# Side-chain swaps in a nanobody against a glutaredoxin/thioredoxin-like protein

The target was a glutaredoxin/thioredoxin-like protein from the Parcubacteria group.

Target sequence: MKKITLDVLTTPGCIHCDEFLDFWQLIAGEWPNVTMREISIITIEGQVLARKHQMFAAPSIIVNDEVFASGGFNTVKFVEKIRELSI

Starting nanobody, numbered sequentially along the chain: QVQLVESGGGSVQAGGSLRLSCAASGNTSGVEVMGWFRQAPGKEREGVAALLTASGDTYYADSVKGRFTVSLDNAKNTVYLQMNSLKPEDTALYYCAALKSTDGGGSSGYSTTKYWGQGTQVTVSA

In silico complex, binder last:
């Protein structure tokens, strides 16, 4: 499978961030090709990514350096995207 | 709102089996994912197994692959976790979770809401 990067840009106390991270934790075992990083906006790297991707809402779900979704997410569409990119 | 009620926990010796059930009730329309987490004392909560309701696709943590099976009875809105070849390290409080889509915002066009059960204890003795 092709390697995929998954960067999840978060803010402190973000409920929807926790929802995505829990979702990923449930499915990650089937995607060994995906490297996930959780990056808080309060870190230096978080600030850099927030500026690069013009973060307007958390979570920012970034797949292969492109924003997939912000502020919310679609579980079915996310799995479809990862499956497509894995081929 | 969605309510989740777990059952089937208990004590078993290593090598044994247990079957957990999680009955979902309330407004279950839009539930996209049903799954199981566990948390052992002094450890972070971890994902165990999940099922996508639309496709029936299943997902497992590496530590339980080949031993645990998640399944869904759509007629009863109940997800099951069959746990075989149990080990002492499987000892934990097991939680059922459901992810339900709602219209709400963000670039994806809707948001997801997570619901938890109260948990059921699984204890595996050597």
């Amino acid at each position: 499978m092709k390697k995929i990067t998954l960067d999840v840009l978060t803010t402190p106390g973000c409920i929807h961030c926790d929802e995505f991270l829990d979702f990923w934790q449930l499915i990650a075992g089937e995607w060994p090709n995906v490297t996930m990083r959780e990056i808080s906006i309060i870190t230096i790297e978080g600030q850099v990514l927030a500026r690069k991707h013009q973060m307007f809402a958390a979570p920012s779900i970034i797949v292969n350096d492109e924003v997939f979704a912000s502020g919310g997410f679609n579980t079915v569409k996310f799995v479809e995207k990862i499956r497509e990119l894995s081929i | 709102q969605v309510q989740l009620v777990e059952s089937g926990g208990g004590s078993v010796q290593a090598g044994g089996s247990l079957r957990l059930s999680c009955a979902a009730s309330g407004n279950t329309s839009g539930v996209e994912v049903m799954g199981w987490f566990r948390q052992a004392p002094g450890k972070e909560r971890e994902g165990v197994a999940a099922l996508l309701t639309a496709s029936g696709d299943t997902y497992y943590a590496d530590s339980v692959k080949g031993r645990f099976t998640v399944s869904l009875d759509n007629a009863k809105n109940t997800v099951y976790l069959q746990m075989n070849s149990l080990k002492p390290e499987d000892t934990a409080l097991y939680y059922c979770a459901a992810l339900k889509s709602t219209d709400g915002g963000g670039s994806s066009g809707y948001s997801t809401t997570k619901y938890w059960g109260q948990g059921t204890q699984v204890t595996v003795s050597a």

Nothing was tested at the bench; all structures and effects on binding are computed predictions.

## Phe57, Arg59 and Ala111

The first mutant, with phenylalanine in place of Asp57, arginine in place of Tyr59 and alanine in place of Ser111, was flagged for a large predicted affinity loss. No reliable complex emerged. In the binder's CDR2, Asp57 had formed a salt bridge with target Arg83, which phenylalanine cannot do, and Tyr59 had rested against target Ile27 and Glu30. Ser111, in CDR3, had only grazed the target. The starting design remained the current lead.

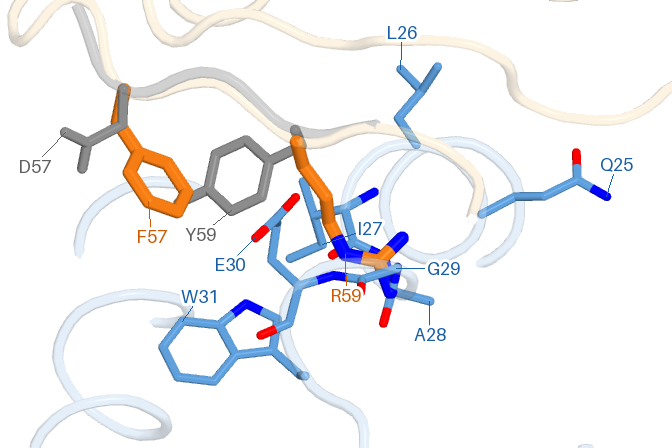
Arginine in place of Tyr59 and phenylalanine in place of Asp57, overlaid on the earlier pose near target Ile27 and Glu30, with old side chains gray, new ones orange and target residues blue. Each close-up shows one of several predicted models, with close polar atoms joined by dashes; the text counts only contacts that most of the models share.

## Gln32 and Lys59

If the binder took on glutamine in place of Glu32 and lysine in place of Tyr59, its engagement was expected to be severely impaired. Its placement became uncertain, and the lead stood. Glu32, in CDR1, had hydrogen-bonded to target Thr75, as glutamine also could. Lysine might pair with target Glu30, but offers no flat ring to lay against Ile27.

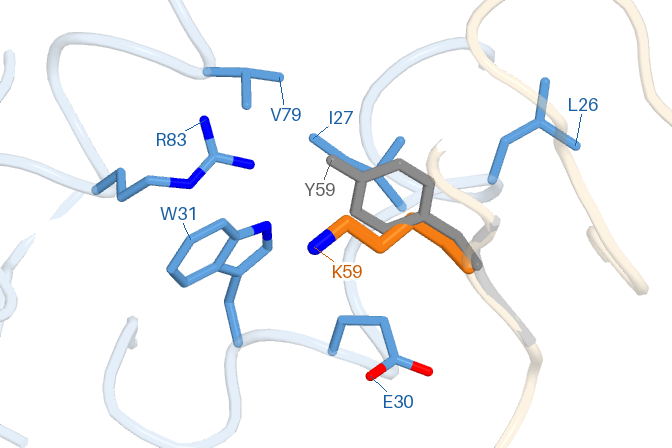
Lysine in place of Tyr59, overlaid on the earlier pose near target Ile27 and Glu30.

## Val59, Ser106 and Thr108

Through valine in place of Tyr59, serine in place of Gly106 and threonine in place of Ser108, predicted affinity fell sharply. The mutant had no dependable pose and was dropped. Neither CDR3 position had made lasting contact, so suspicion rested on valine, hydrophobic but perhaps too short to span target Ile27 and Glu30.

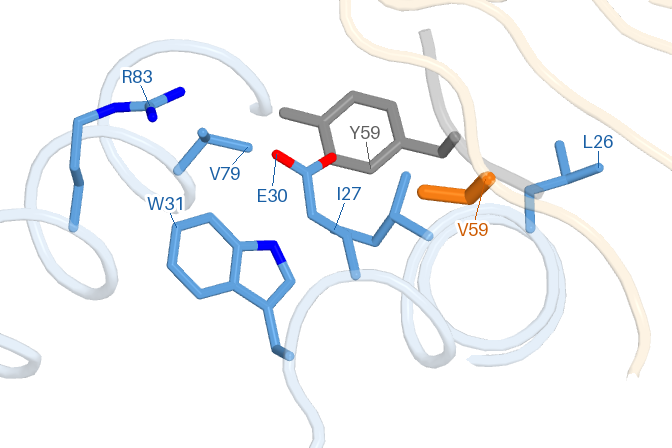
Valine in place of Tyr59, near target Ile27 and Glu30.

## Trp52, Asn59 and Gly107

Tryptophan in place of Leu52, asparagine in place of Tyr59 and glycine in place of Ser107 were flagged for a large predicted loss and discarded. The binder found no convincing position. Ser107, in CDR3, had lacked a steady partner, but Leu52, in CDR2, had leaned on target Val79. Tryptophan may have crowded that site, while asparagine gave up the aromatic surface at 59.

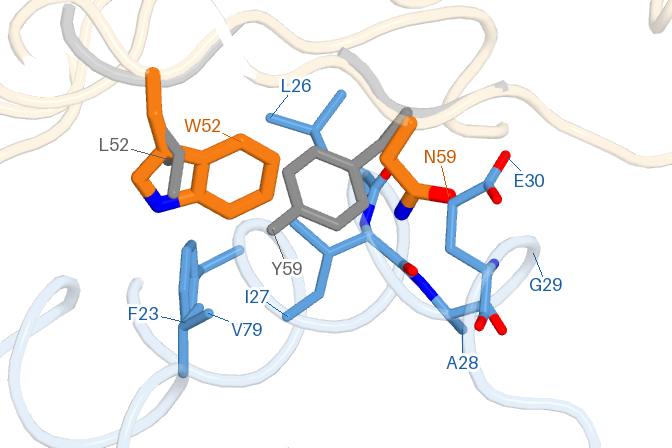
Asparagine in place of Tyr59 and tryptophan in place of Leu52, overlaid on the earlier pose near target Ile27, Glu30 and Val79.

## Phe33 and Ser59

With phenylalanine in place of Val33 and serine in place of Tyr59, engagement was expected to be greatly weakened. No credible pose formed, and the lead was kept. Val33, in CDR1, had nestled against target Phe23 and Thr75, where a ring might not fit. Serine retained a hydroxyl but little of tyrosine's reach.

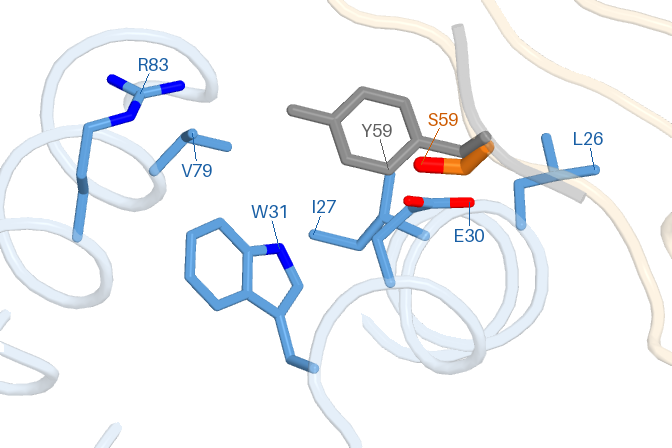
Serine in place of Tyr59, near target Ile27 and Glu30.

## Leu106 and Trp110

CDR3 was modified through leucine in place of Gly106 and tryptophan in place of Tyr110, and predicted affinity fell. Leucine, like glycine, found no regular partner. Tyr110 had packed against and hydrogen-bonded to target Asn74; tryptophan instead made a backbone-to-backbone hydrogen bond with target Phe73. That exchange may have been a poor one, and the pair was not kept.

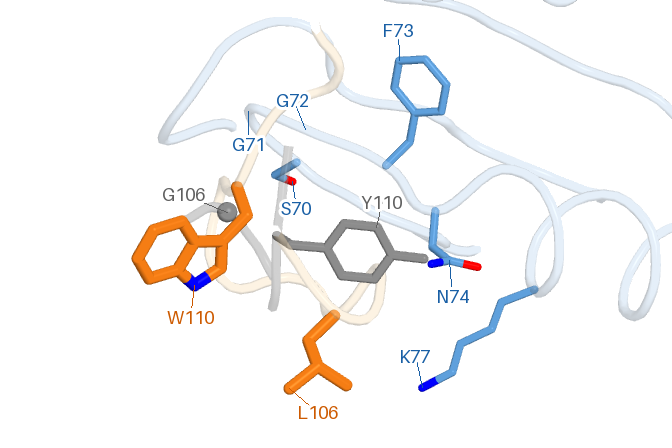
Tryptophan in place of Tyr110 and leucine in place of Gly106, near target Phe73 and Asn74.

## Arg59 and Trp110

Arginine in place of Tyr59 and tryptophan in place of Tyr110 drew a flag for a steep predicted loss and were rejected. The complex could no longer be modelled with confidence. Because the preceding mutant had held a pose with Trp110, the likelier cause was removing the tyrosine from target Ile27 and Glu30.

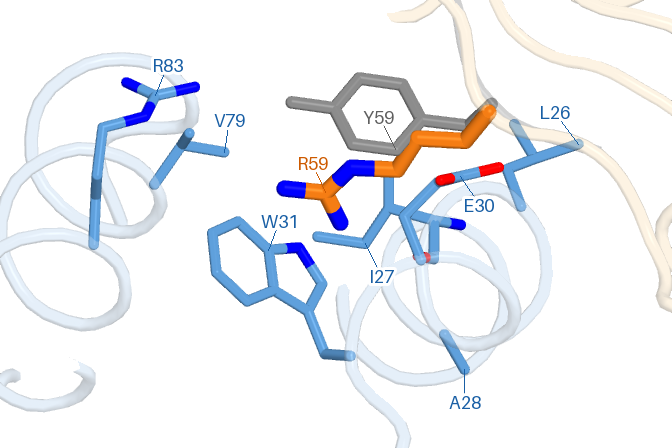
Arginine in place of Tyr59, overlaid on the earlier pose near target Ile27 and Glu30.

## Tyr107, Thr111 and Ile113

If CDR3 took on tyrosine in place of Ser107, threonine in place of Ser111 and isoleucine in place of Thr113, engagement was expected to be enhanced. This mutant became the current lead.

The new contacts were light. Tyr107 reached target Ser70, Thr111 added target Gly71 to serine's glancing contacts with His16, Gly72 and Phe73, and Ile113 brushed target Glu19 as threonine had. Elsewhere, binder Glu32 gained packing against target Val76 and binder Lys114 against target Glu19, while binder Tyr110 lost its hold on Asn74. The bulkier side chains may have reseated the loop, but no single swap could be credited.

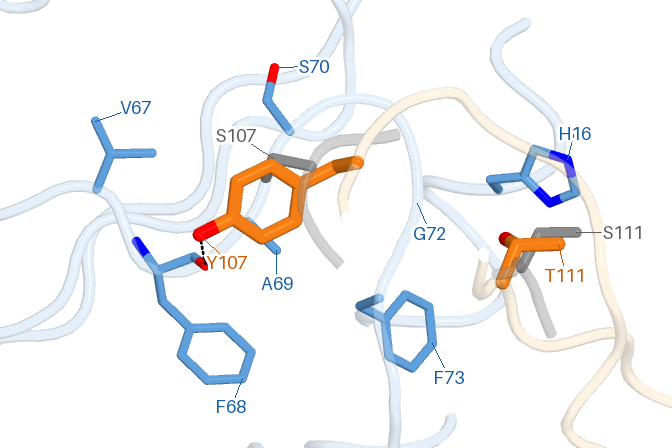
Threonine in place of Ser111 and tyrosine in place of Ser107, near target His16, Ser70 and Phe73.

## Val52, Trp59 and Arg114

Through valine in place of Leu52, tryptophan in place of Tyr59 and arginine in place of Lys114, predicted affinity dropped steeply. The pose was unresolved and the lead unchanged. Valine shortened the reach toward target Val79, and tryptophan enlarged the ring beside Ile27. Arginine preserved the charge with which Lys114, in CDR3, had bridged to target Asp22. Though chemically conservative, the swaps were not tolerated together.

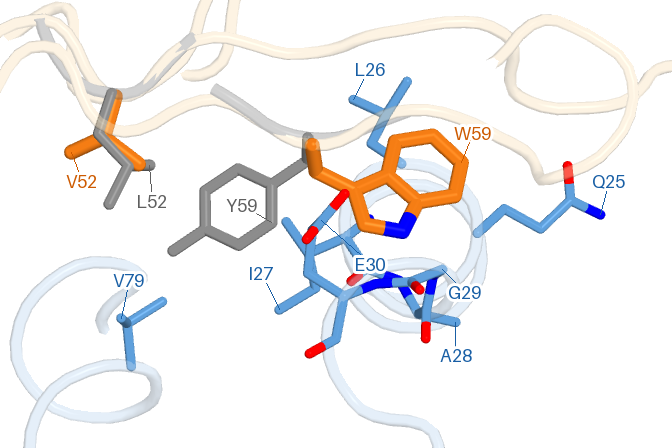
Tryptophan in place of Tyr59 and valine in place of Leu52, overlaid on the earlier pose near target Ile27, Glu30 and Val79.

## Arg110 and Pro113

Arginine in place of Tyr110 and proline in place of Ile113 were flagged for a major predicted loss and set aside. No trustworthy pose remained. In the current lead, Tyr110 only skimmed target Gly72 and Phe73, and Ile113 only Glu19, so their contacts explained little. Proline may have distorted the backbone between binder Thr112 and Lys114, both hydrogen-bonded to the target.

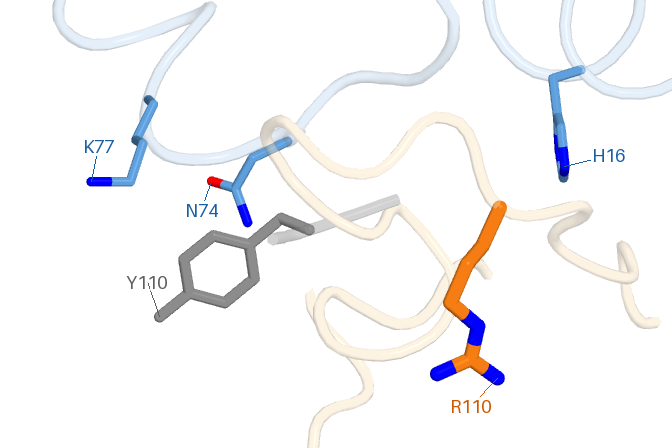
Arginine in place of Tyr110, overlaid on the earlier pose near target Asn74 and Lys77.

## Asp59 and Arg114

If the binder carried aspartate in place of Tyr59 and arginine in place of Lys114, engagement was expected to suffer badly. The mutant lacked a clear binding mode and was dropped. Arginine still suited the acidic target residues Glu19 and Asp22 in principle. Aspartate seemed the worse match, removing the ring and placing a negative charge near target Glu30.

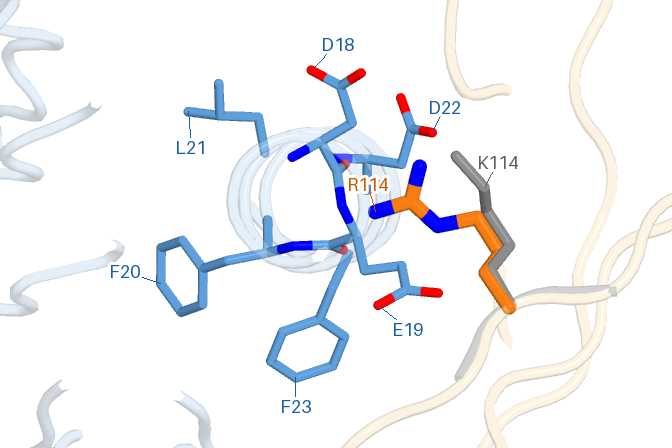
Arginine in place of Lys114, overlaid on the earlier pose near target Glu19 and Asp22.

## Ser50, Arg107 and Pro112

Through serine in place of Ala50, arginine in place of Tyr107 and proline in place of Thr112, predicted affinity fell heavily. With no settled pose, the mutant was not pursued. Ala50, in CDR2, had touched target Leu26, a poor partner for a hydroxyl, while Tyr107 had merely grazed Ser70. Thr112 had packed against target Phe73 and hydrogen-bonded to its backbone. Proline, lacking both a hydroxyl and an amide hydrogen, could plausibly have broken that attachment.

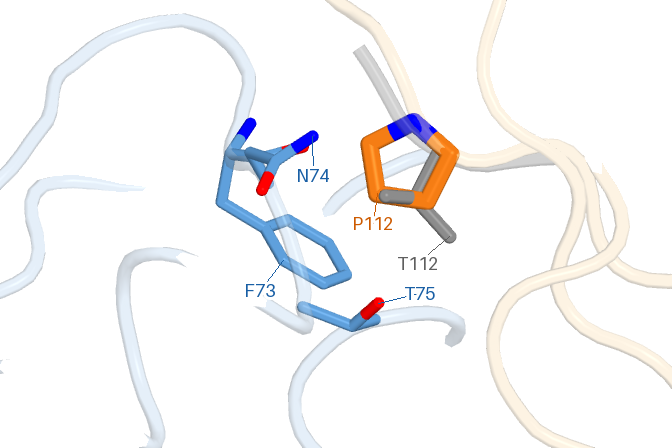
Proline in place of Thr112, overlaid on the earlier pose near target Phe73, Asn74 and Thr75.

## Ile59 and Arg107

Isoleucine in place of Tyr59 and arginine in place of Tyr107 were flagged for a large predicted loss, leaving the lead intact. The pose was again unreliable. Branched isoleucine may have been a poor substitute for a flat ring against target Ile27 and Glu30, although Arg107, shared with the preceding mutant, could also have contributed.

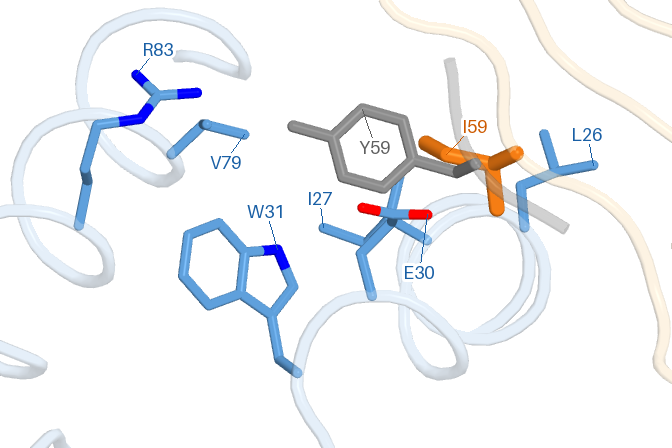
Isoleucine in place of Tyr59, near target Ile27 and Glu30.

## Ile52, Ala58 and Asp101

If the binder took on isoleucine in place of Leu52, alanine in place of Thr58 and aspartate in place of Ser101, engagement was expected to be impaired. The lead was retained.

In CDR3, Asp101 traded serine's hydrogen bond to target Asn74 for packing there and hydrogen bonds to Thr75. Binder Ser108 also bonded to the backbone of target Ser70, and binder Tyr110 regained packing on Asn74. However, binder Glu32 lost its bond to Thr75, perhaps displaced by the new carboxylate. In CDR2, Ile52 lost leucine's contact with target Val79, while Ala58 still just brushed Glu30. The added contacts apparently did not repay these losses.

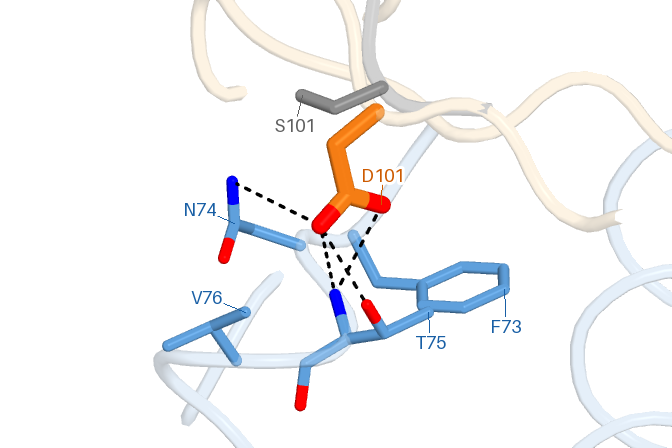
Aspartate in place of Ser101, near target Asn74 and Thr75.

## Leu59, Ile99 and Val113

Through leucine in place of Tyr59, isoleucine in place of Leu99 and valine in place of Ile113, predicted affinity declined drastically. No firm pose was found, and the mutant was discarded. Leu99, in CDR3, had lain against target Phe23, and Ile113 had hardly met Glu19. Both swaps were mild, again casting suspicion on the missing ring at 59.

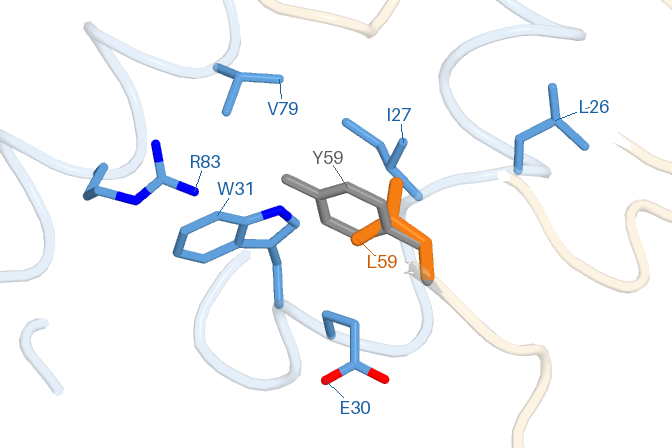
Leucine in place of Tyr59, overlaid on the earlier pose near target Ile27 and Glu30.

## Phe99 and Arg114

Phenylalanine in place of Leu99 and arginine in place of Lys114 were flagged for a predicted affinity gain, and this mutant became the current lead. Leucine had packed only against target Phe23, whereas phenylalanine also covered Asp22 and Leu26 on the same helix. Arginine reproduced lysine's contacts, including the Asp22 salt bridge and a backbone hydrogen bond with Glu19. Binder Glu32 gained a hydrogen bond to target Asn74.

The broader packing was a plausible explanation, though neither swap was isolated. Arginine's acceptance here also suggested that its companion swaps had caused the earlier losses.

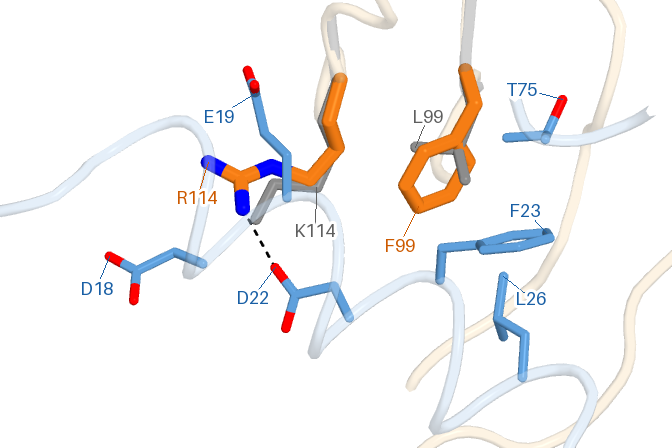
Arginine in place of Lys114 and phenylalanine in place of Leu99, near target Glu19, Asp22, Phe23 and Leu26.

## Gln32 and Asn112

With glutamine in place of Glu32 and asparagine in place of Thr112, engagement was expected to weaken, and the lead stood. Glutamine kept glutamate's contacts and added a bond to the backbone of target Thr75, while binder Arg114 gained one to the backbone of target Asp18. Asparagine still touched target Phe73 but lost threonine's hydrogen bonds to it and the packing against Thr75, the likelier source of the decline.

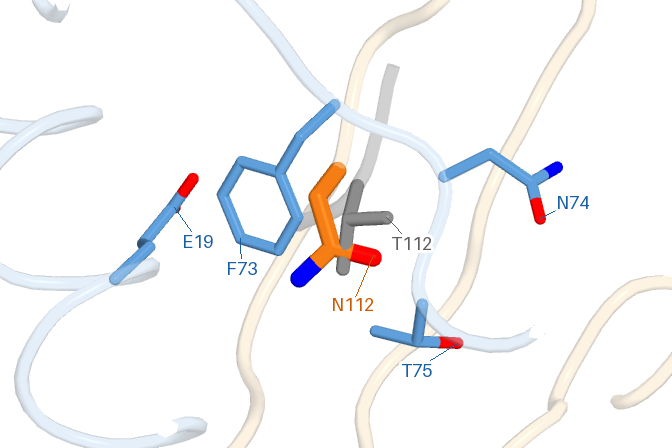
Asparagine in place of Thr112, near target Phe73 and Thr75.

## What the target wants from a binder

The best design carried Phe99, Tyr107, Thr111, Ile113 and Arg114. Its interface was confidently modelled, and its predicted binding was far better than the starting design's.

Final sequence: QVQLVESGGGSVQAGGSLRLSCAASGNTSGVEVMGWFRQAPGKEREGVAALLTASGDTYYADSVKGRFTVSLDNAKNTVYLQMNSLKPEDTALYYCAAFKSTDGGGYSGYTTIRYWGQGTQVTVSA

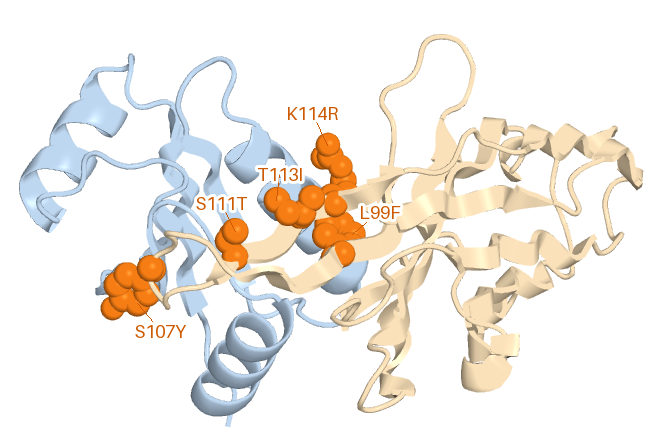
The final complex, with the target pale blue, the binder pale orange and the changed side chains as orange spheres.

The predictions favored hydrophobic cover for the target helix bearing Phe23 and Leu26, supplied by binder Val33, Ala50, Phe99 and framework Phe37. They favored complementary charges around it: binder Arg45 and Arg114 against target Asp22, binder Lys65 against Glu30, and binder Asp57 against Arg83.

Along target Phe73 to Val76, they favored the hydrogen bonding of binder Thr112 and Glu32. Binder tyrosines completed the final interface, Tyr107 against target Phe68 and Ala69, and Tyr110 against Asn74 and Lys77.

Most consistently, they favored keeping binder Tyr59 against target Ile27 and Glu30. Every mutant lacking it lost a dependable pose, whether the replacement was charged, polar, aliphatic or tryptophan, although each carried other swaps too. They also argued against proline at binder positions 112 and 113, and against buying new contacts at the expense of established ones.